The site on this Listeria DUF5085 family protein posed a problem of mixed chemistry. Aromatic and aliphatic side chains lay among acidic ones, so a binder had to cover greasy surface while leaving nearby carboxylates with water or a polar partner. Mutations in a nanobody were compared one at a time with the best design so far, called the reference. The structures and their effects on binding were computed, and should be read as plausible estimates rather than measurements.

The target sequence was: MKVEQSGFQFDYCLTYKRTEKTENWFLPFEDLEKIAIINDIYQTGPIFFSIKEVPGENQYREFKYYLPINEQVEIETDQDLFGCESIKVEFALKTRNIADVNLQCMQEEIIKYAKENQFEIESELYCIFLDVYNDVIFDFYAPLRNEVQK

The starting nanobody, numbered sequentially along its chain, was: EVQLVESGGRLVRTGGSLRLSCAASGFTSNRVLVGWFRQAPGKEREVVAAIWRNIDSPWHADFVKGRFTISRDNAKNTVYLQMNSLKPEDTAVYYCAAFEIILSGGGSYISLYWGQGTQVTVSS

Folding the sequences together gives this model.
């Protein structure tokens, strides 16, 4: 496993929030895709998602799904769940992993690396799919907390 | 065109065994997660087991561990669910589903495909 420092940015993303079991991470994409189709929204970048721990829960995570788009849009349906926002992760630890239905191993590896190397990371971690034709690979990002310049 | 065809669902007795098959073909990428889902009347659909097309890392939900085993035969484009030690609470329509990630120059496309389902009924 190799850990790099990297970042990403998208000016506009259609977002969709769900609290789900970790093994269900791929299901809410269907809802996001349907909303994009109904609203005639054009995808401009790779779909990705974030994972955030739910205090006191081992089986469930807060997921947020991102569909990069070309402009700000207004979604009236289920405003607690759907949104449109920019995202910028300027500095993050990045690992490249073979995708698995159980994401816990990838989370544990990057958290362990951060601890061993004295990095402080945010609680919300990101998974972005890679264009690698022979493998199913995620880039897993752990945003760095700006502990020195708060 | 993507095709998912389930087979193998039937009535079995408690403690029995059953093997479900899903013929899954027509994908344009290697990034395909094929899974078995089930839905009992009045309940939400839940994932039972899943496997990536070309990664030997099967996954099983906790409520079926030790009883169900997902596997694949890529030569036949088929994913199997071996179901042992069946219980009445396993009664459900079982769906094969596929999550395909298609990457192109300007972005990624995600498609979720569902089979029509096959009924499994476990009697006492």
């Amino acid at each position: 496993m190799k850990v790099e420092q990297s970042g990403f940015q998208f000016d506009y993303c259609l977002t969709y929030k769900r609290t789900e079991k970790t093994e269900n991470w791929f299901l809410p994409f269907e809802d996001l895709e349907k909303i994009a189709i109904i609203n005639d929204i054009y995808q401009t970048g790779p779909i990705f998602f974030s994972i955030k721990e739910v205090p006191g829960e081992n089986q469930y995570r807060e997921f947020k799904y991102y569909l990069p788009i070309n402009e700000q849009v207004e979604i009236e349906t289920d405003q607690d769940l759907f949104g449109c926002e920019s995202i910028k992760v300027e500095f993050a630890l990045k690992t490249r992993n073979i995708a698995d239905v159980n994401l816990q191993c990838m989370q544990e590896e990057i958290i362990k690396y951060a601890k061993e190397n004295q990095f402080e990371i945010e609680s919300e971690l990101y998974c972005i799919f890679l264009d690698v034709y022979n493998d199913v690979i995620f880039d897993f990002y752990a945003p760095l907390r700006n502990e020195v310049q708060k | 065109e993507v095709q998912l065809v389930e087979s193998g669902g039937r009535l079995v007795r408690t403690g029995g065994s059953l093997r479900l098959s899903c013929a899954a073909s027509g994908f344009t990428s290697n990034r395909v997660l094929v899974g078995w889902f089930r839905q009992a009347p009045g309940k939400e659909r839940e994932v039972v087991a899943a496997i990536w097309r070309n990664i030997d890392s099967p996954w099983h939900a906790d409520f079926v561990k030790g009883r169900f085993t997902i596997s694949r035969d890529n030569a036949k484009n088929t994913v199997y669910l071996q179901m042992n030690s069946l219980k009445p609470e396993d009664t459900a329509v079982y769906y094969c589903a596929a999550f395909e990630i298609i990457l192109s120059g300007g972005g990624s496309y995600i498609s979720l495909y569902w089979g029509q389902g096959t009924q499994v009924t476990v009697s006492s």

## Step 1: F99Y

With F99Y, the binder ended up with far worse predicted binding. In CDR3, F99 had rested against the target's W25, F26 and F29, whereas the tyrosine variant could not be placed reliably. This aromatic cluster may have had no room or partner for a hydroxyl.

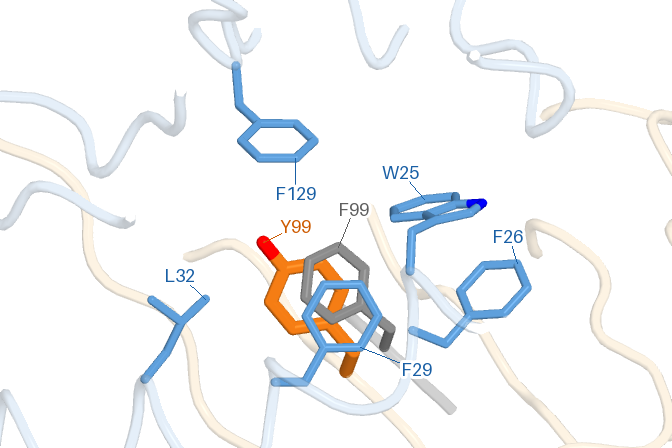
F99Y is shown with the old side chain in gray, the new in orange, and target residues including W25, F26 and F29 in blue. Each close-up shows one of several predicted models, with close polar atoms joined by dashes; the text goes by what most predictions agree on, which may be fewer bonds.

## Step 2: S108A

The S108A variant was predicted to bind about as strongly as the reference and was not kept. This CDR3 residue lost its hydrogen bond to the backbone of target I47, while its own backbone still bonded to Q43. The hydroxyl therefore seemed to contribute little.

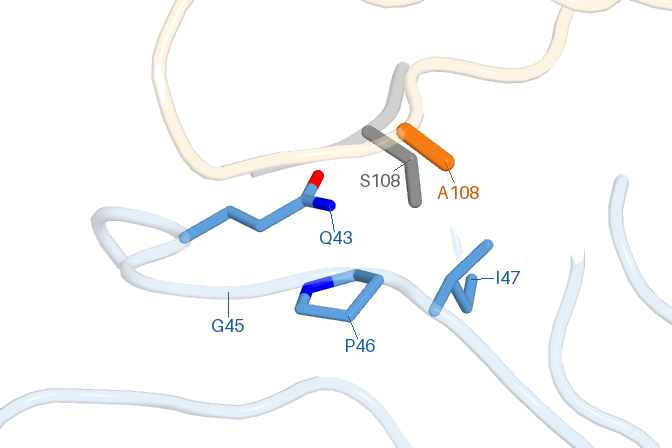
S108A is shown beside target Q43, G45, P46 and I47.

## Step 3: L103F

Checked in silico, L103F looked like an improvement and became the reference. The CDR3 leucine had touched target D131, and phenylalanine reached F129 and L130 as well, probably because its broad ring covered more of that strand. Elsewhere, binder R31 gained contact with target N134 and D135, and binder A50 with target V101.

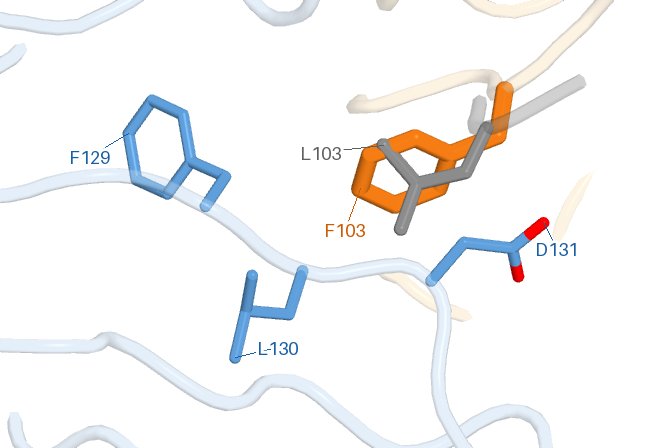
L103F is shown with target F129, L130 and D131.

## Step 4: R31N

As for R31N, predicted binding ended up about the same, and the reference stood. In CDR1, arginine had formed a salt bridge with target D131, bonded to the D135 backbone and lain against N134, D135 and V136. Asparagine touched only V136, which binder I55 no longer reached. The arginine's polar contacts may barely have repaid the cost of desolvating and ordering it.

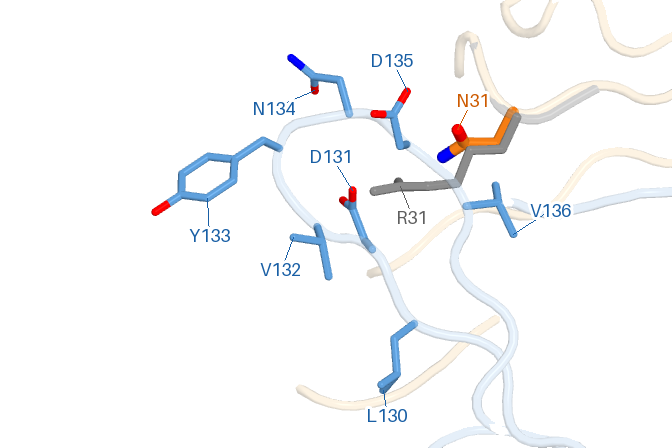
R31N is shown along the target segment from L130 to V136.

## Step 5: F99K

The F99K variant was computed to bind far less strongly than the reference. Where phenylalanine had met target W25, F26 and F29, lysine gave no dependable bound arrangement. Losing the ring and bringing a charge into a nonpolar cluster were both plausible causes.

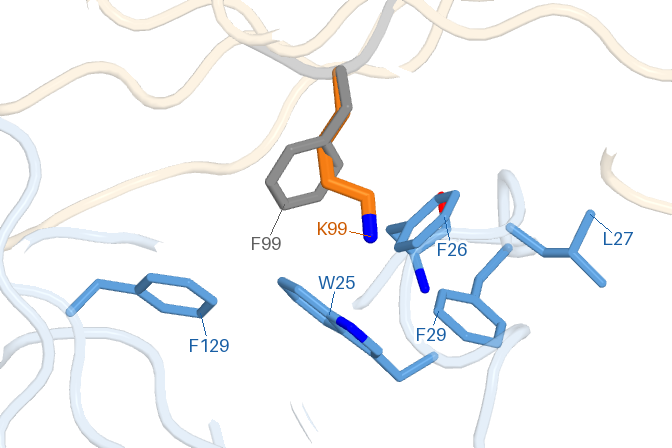
F99K is shown among target W25, F26, L27, F29 and F129.

## Step 6: L33H

In silico, L33H looked like a setback. Leucine in CDR1 had nestled against target F26 and V101, which histidine only grazed. Nearby hydrogen bonds rearranged, and binder A50 and I55 lost contact with target V101 and V136, respectively. The flat, polar imidazole apparently fitted this greasy patch less well.

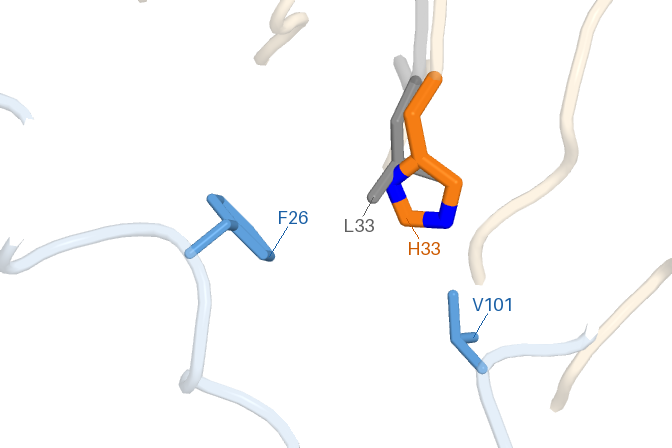
L33H is shown with target F26 and V101.

## Step 7: I110T

With I110T, the binder was predicted to bind better, and the mutation joined L103F in the reference. Isoleucine in CDR3 had contacted target F29 and I47. Threonine gave up I47 but kept F29, and hydrogen-bonded to E33 through both side chain and backbone, while binder L112 gained contact with target F26. A methyl paired with a hydroxyl seemed to suit this boundary between ring and carboxylate.

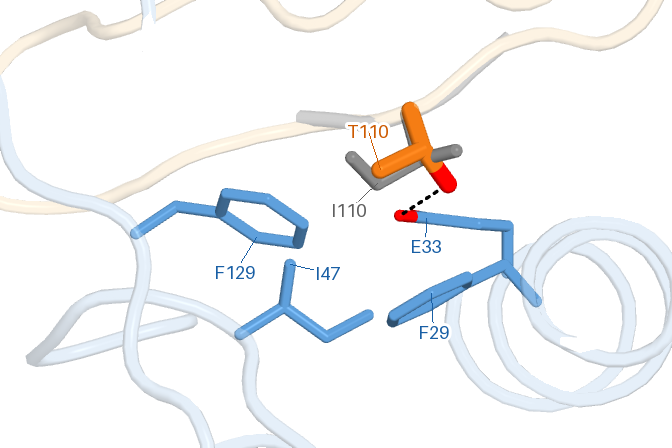
I110T is shown with target F29, E33, I47 and F129.

## Step 8: T110N

When T110N was assessed, its modelled binding was far weaker than that of the reference. Asparagine retained the contact with target F29 and the hydrogen bonds to E33, so local contacts did not explain the drop. Farther away, binder A50 parted from target V101, and binder S57 lost a hydrogen bond to D100.

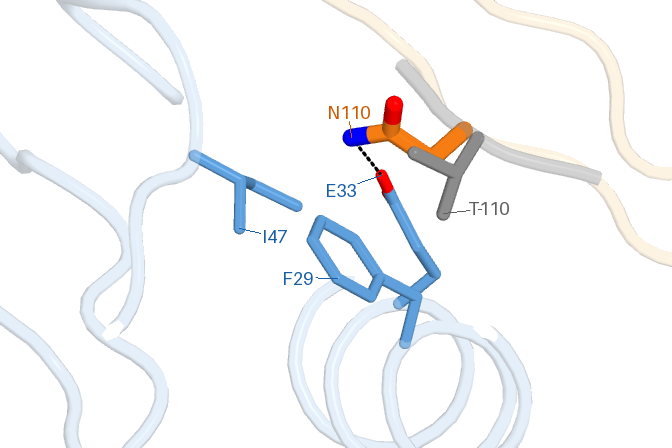
T110N is shown beside target F29, E33 and I47.

## Step 9: R31L

Examined computationally, R31L appeared to weaken binding. Leucine kept contact with target V136 but surrendered the D131 salt bridge and the interactions with N134 and D135, while binder I55 reached target A99. A wholly nonpolar side chain may have been a poor neighbour for this acidic stretch.

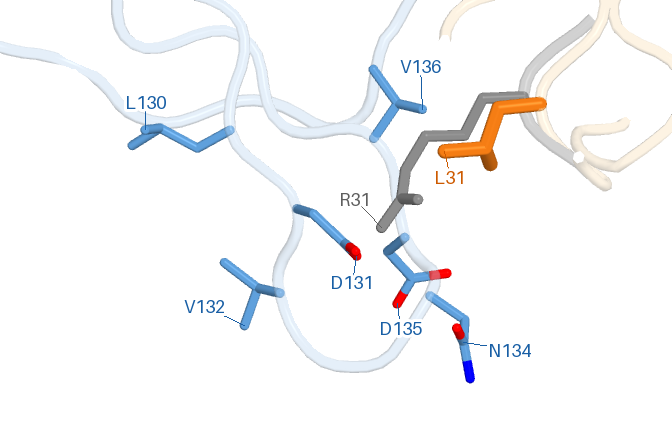
R31L is shown near target D131, N134, D135 and V136.

## Step 10: T110F

As for T110F, predicted binding ended up worse. Phenylalanine touched target I47 and F129 in addition to F29 and kept the backbone bond to E33, but lost the side-chain bond. The extra packing apparently did not compensate for replacing a hydroxyl with a bulky ring beside a carboxylate.

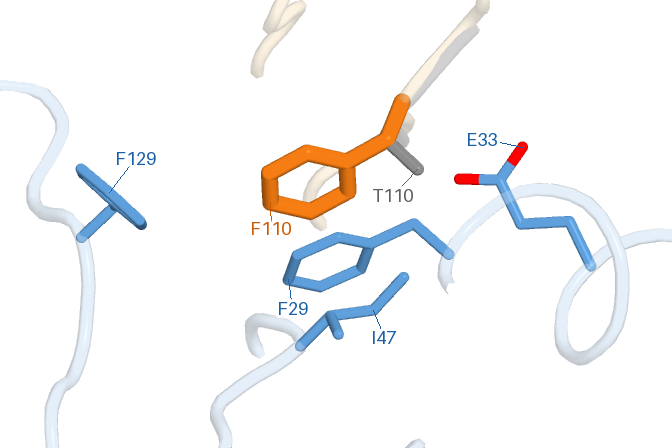
T110F is shown among target F29, E33, I47 and F129.

## Step 11: F99Y

Assessed now alongside F103 and T110, F99Y was expected to bind far less strongly than the reference. Tyrosine met target W25, F26 and F29 just as phenylalanine had. Around it, binder A50, S57 and L112 lost contacts while Y109 and T110 gained others. The similar packing suggested that the penalty came from accommodating the hydroxyl.

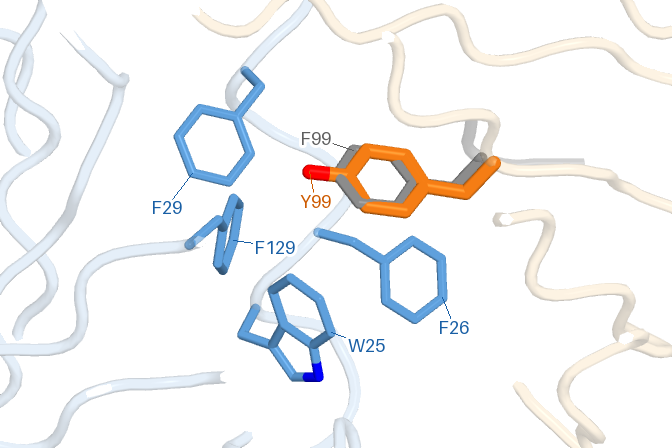
F99Y is shown with target W25, F26, F29 and F129.

## Step 12: I101A

Checked in silico, I101A looked detrimental. This CDR3 position still touched target F129, which binder F99 now reached too, but T110 lost contact with target F29 and R31 switched hydrogen-bond partners. Alanine probably filled too little of the space against the aromatic ring.

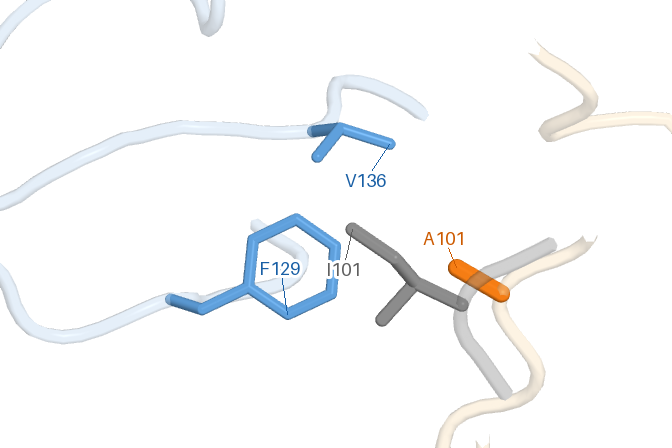
I101A is shown beside target F129 and V136.

## Step 13: S57Y

With S57Y, modelled binding ended up much as before, and serine was retained. The CDR2 residue exchanged a hydrogen bond to target D100 for packing against I98 and D100. Binder W52 and Y109 gained interactions, whereas A50 slipped away from target V101. The gains and losses seemed to cancel.

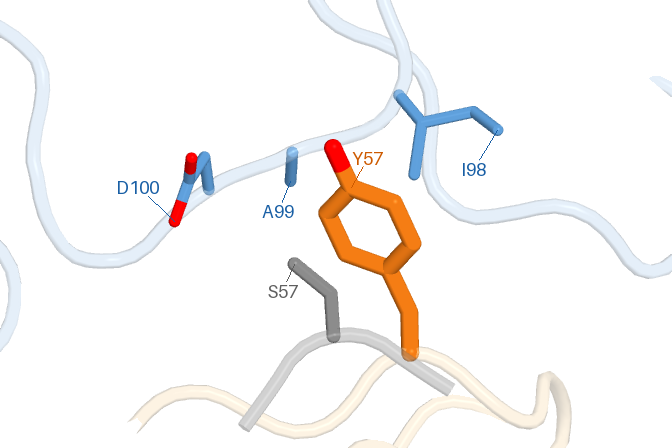
S57Y is shown with target I98, A99 and D100.

## Step 14: I101V

The I101V variant was predicted to bind about as strongly as the reference and was not adopted. Like isoleucine, valine lay against target F129, although several contacts shifted elsewhere. Set beside the alanine result, this suggested that a branched aliphatic side chain sufficed even when one carbon shorter.

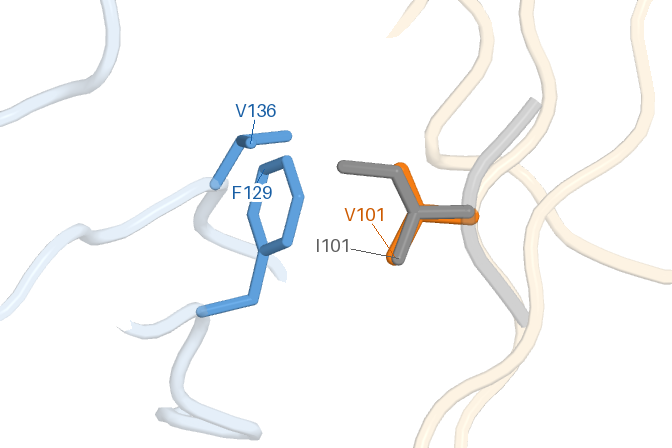
I101V is shown near target F129 and V136.

## Step 15: R31N

Recomputed on the current reference, R31N looked like an improvement and was carried forward. Asparagine again kept only target V136, abandoning the D131 salt bridge and the contacts with N134 and D135. Binder I55 gained target A99, and L112 lost F26. Since leucine had made the same V136 contact and fared worse, a small polar group may have been preferable here. The background differed from that of step 4 only by I110T, and the contacts did not explain why the outcome changed.

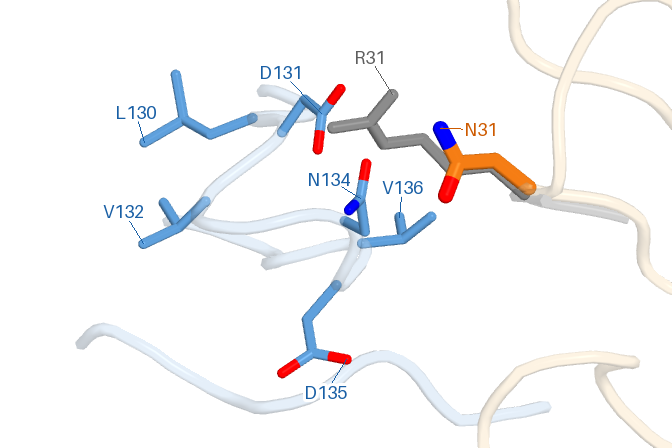
R31N is shown beside target D131, N134, D135 and V136.

## Step 16: T28A

As for T28A, predicted binding stayed about the same, leaving the reference unchanged. Neither threonine nor alanine at this CDR1 position made lasting contact with the target, which probably accounted for the indifference.

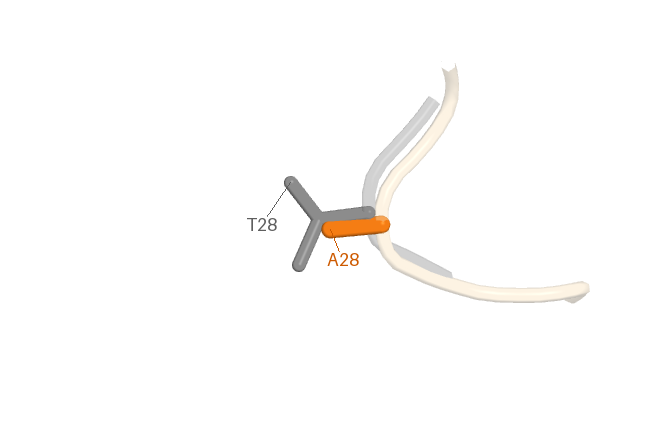
T28A is shown with no target residue close enough to draw.

## Step 17: F103D

The F103D variant was computed to bind far less strongly than the reference. Aspartate lost the ring's contacts with target F129 and L130 and set a negative charge against D131. Binder S108 also lost its bond to the target's I47 backbone, and T110 its contact with F29. Repulsion probably compounded the loss of packing.

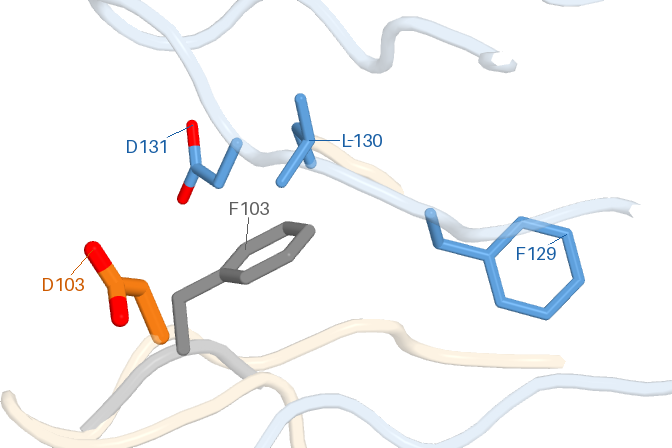
F103D is shown with target F129, L130 and D131.

## The resulting design and the preferences of the site

The best design of the series carried R31N, L103F and I110T. Its interface was modelled with confidence, and it was predicted to bind far better than the starting nanobody.

Its sequence was: EVQLVESGGRLVRTGGSLRLSCAASGFTSNNVLVGWFRQAPGKEREVVAAIWRNIDSPWHADFVKGRFTISRDNAKNTVYLQMNSLKPEDTAVYYCAAFEIIFSGGGSYTSLYWGQGTQVTVSS

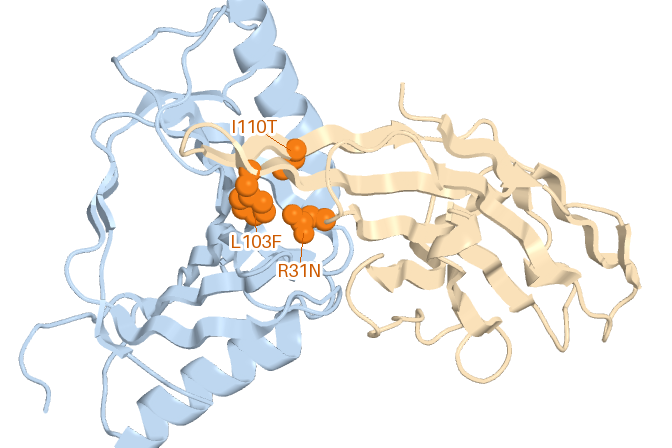
The final complex is shown with the target in pale blue, the binder in pale orange, and the side chains that differ from the start as orange spheres.

The predictions favored a nonpolar core, with binder F99 against target W25, F26 and F29, leucine at 33 against F26 and V101, isoleucine or valine at binder position 101 against F129, and phenylalanine at 103 along F129 to D131. Binder F37, W52, I55, W59 and L112 also lined the interface, but were never varied.

Beside the target's carboxylates, the predictions favored particular small, neutral polar residues: threonine at 110 next to E33 and, with that threonine present, asparagine at 31. Binder positions 28, 57 and 108 tolerated the substitutions tried. The changes to avoid, by the same computed standard, were a hydroxyl or positive charge at 99, histidine at 33, alanine at 101, an acid at 103, leucine at 31, and asparagine or phenylalanine at 110.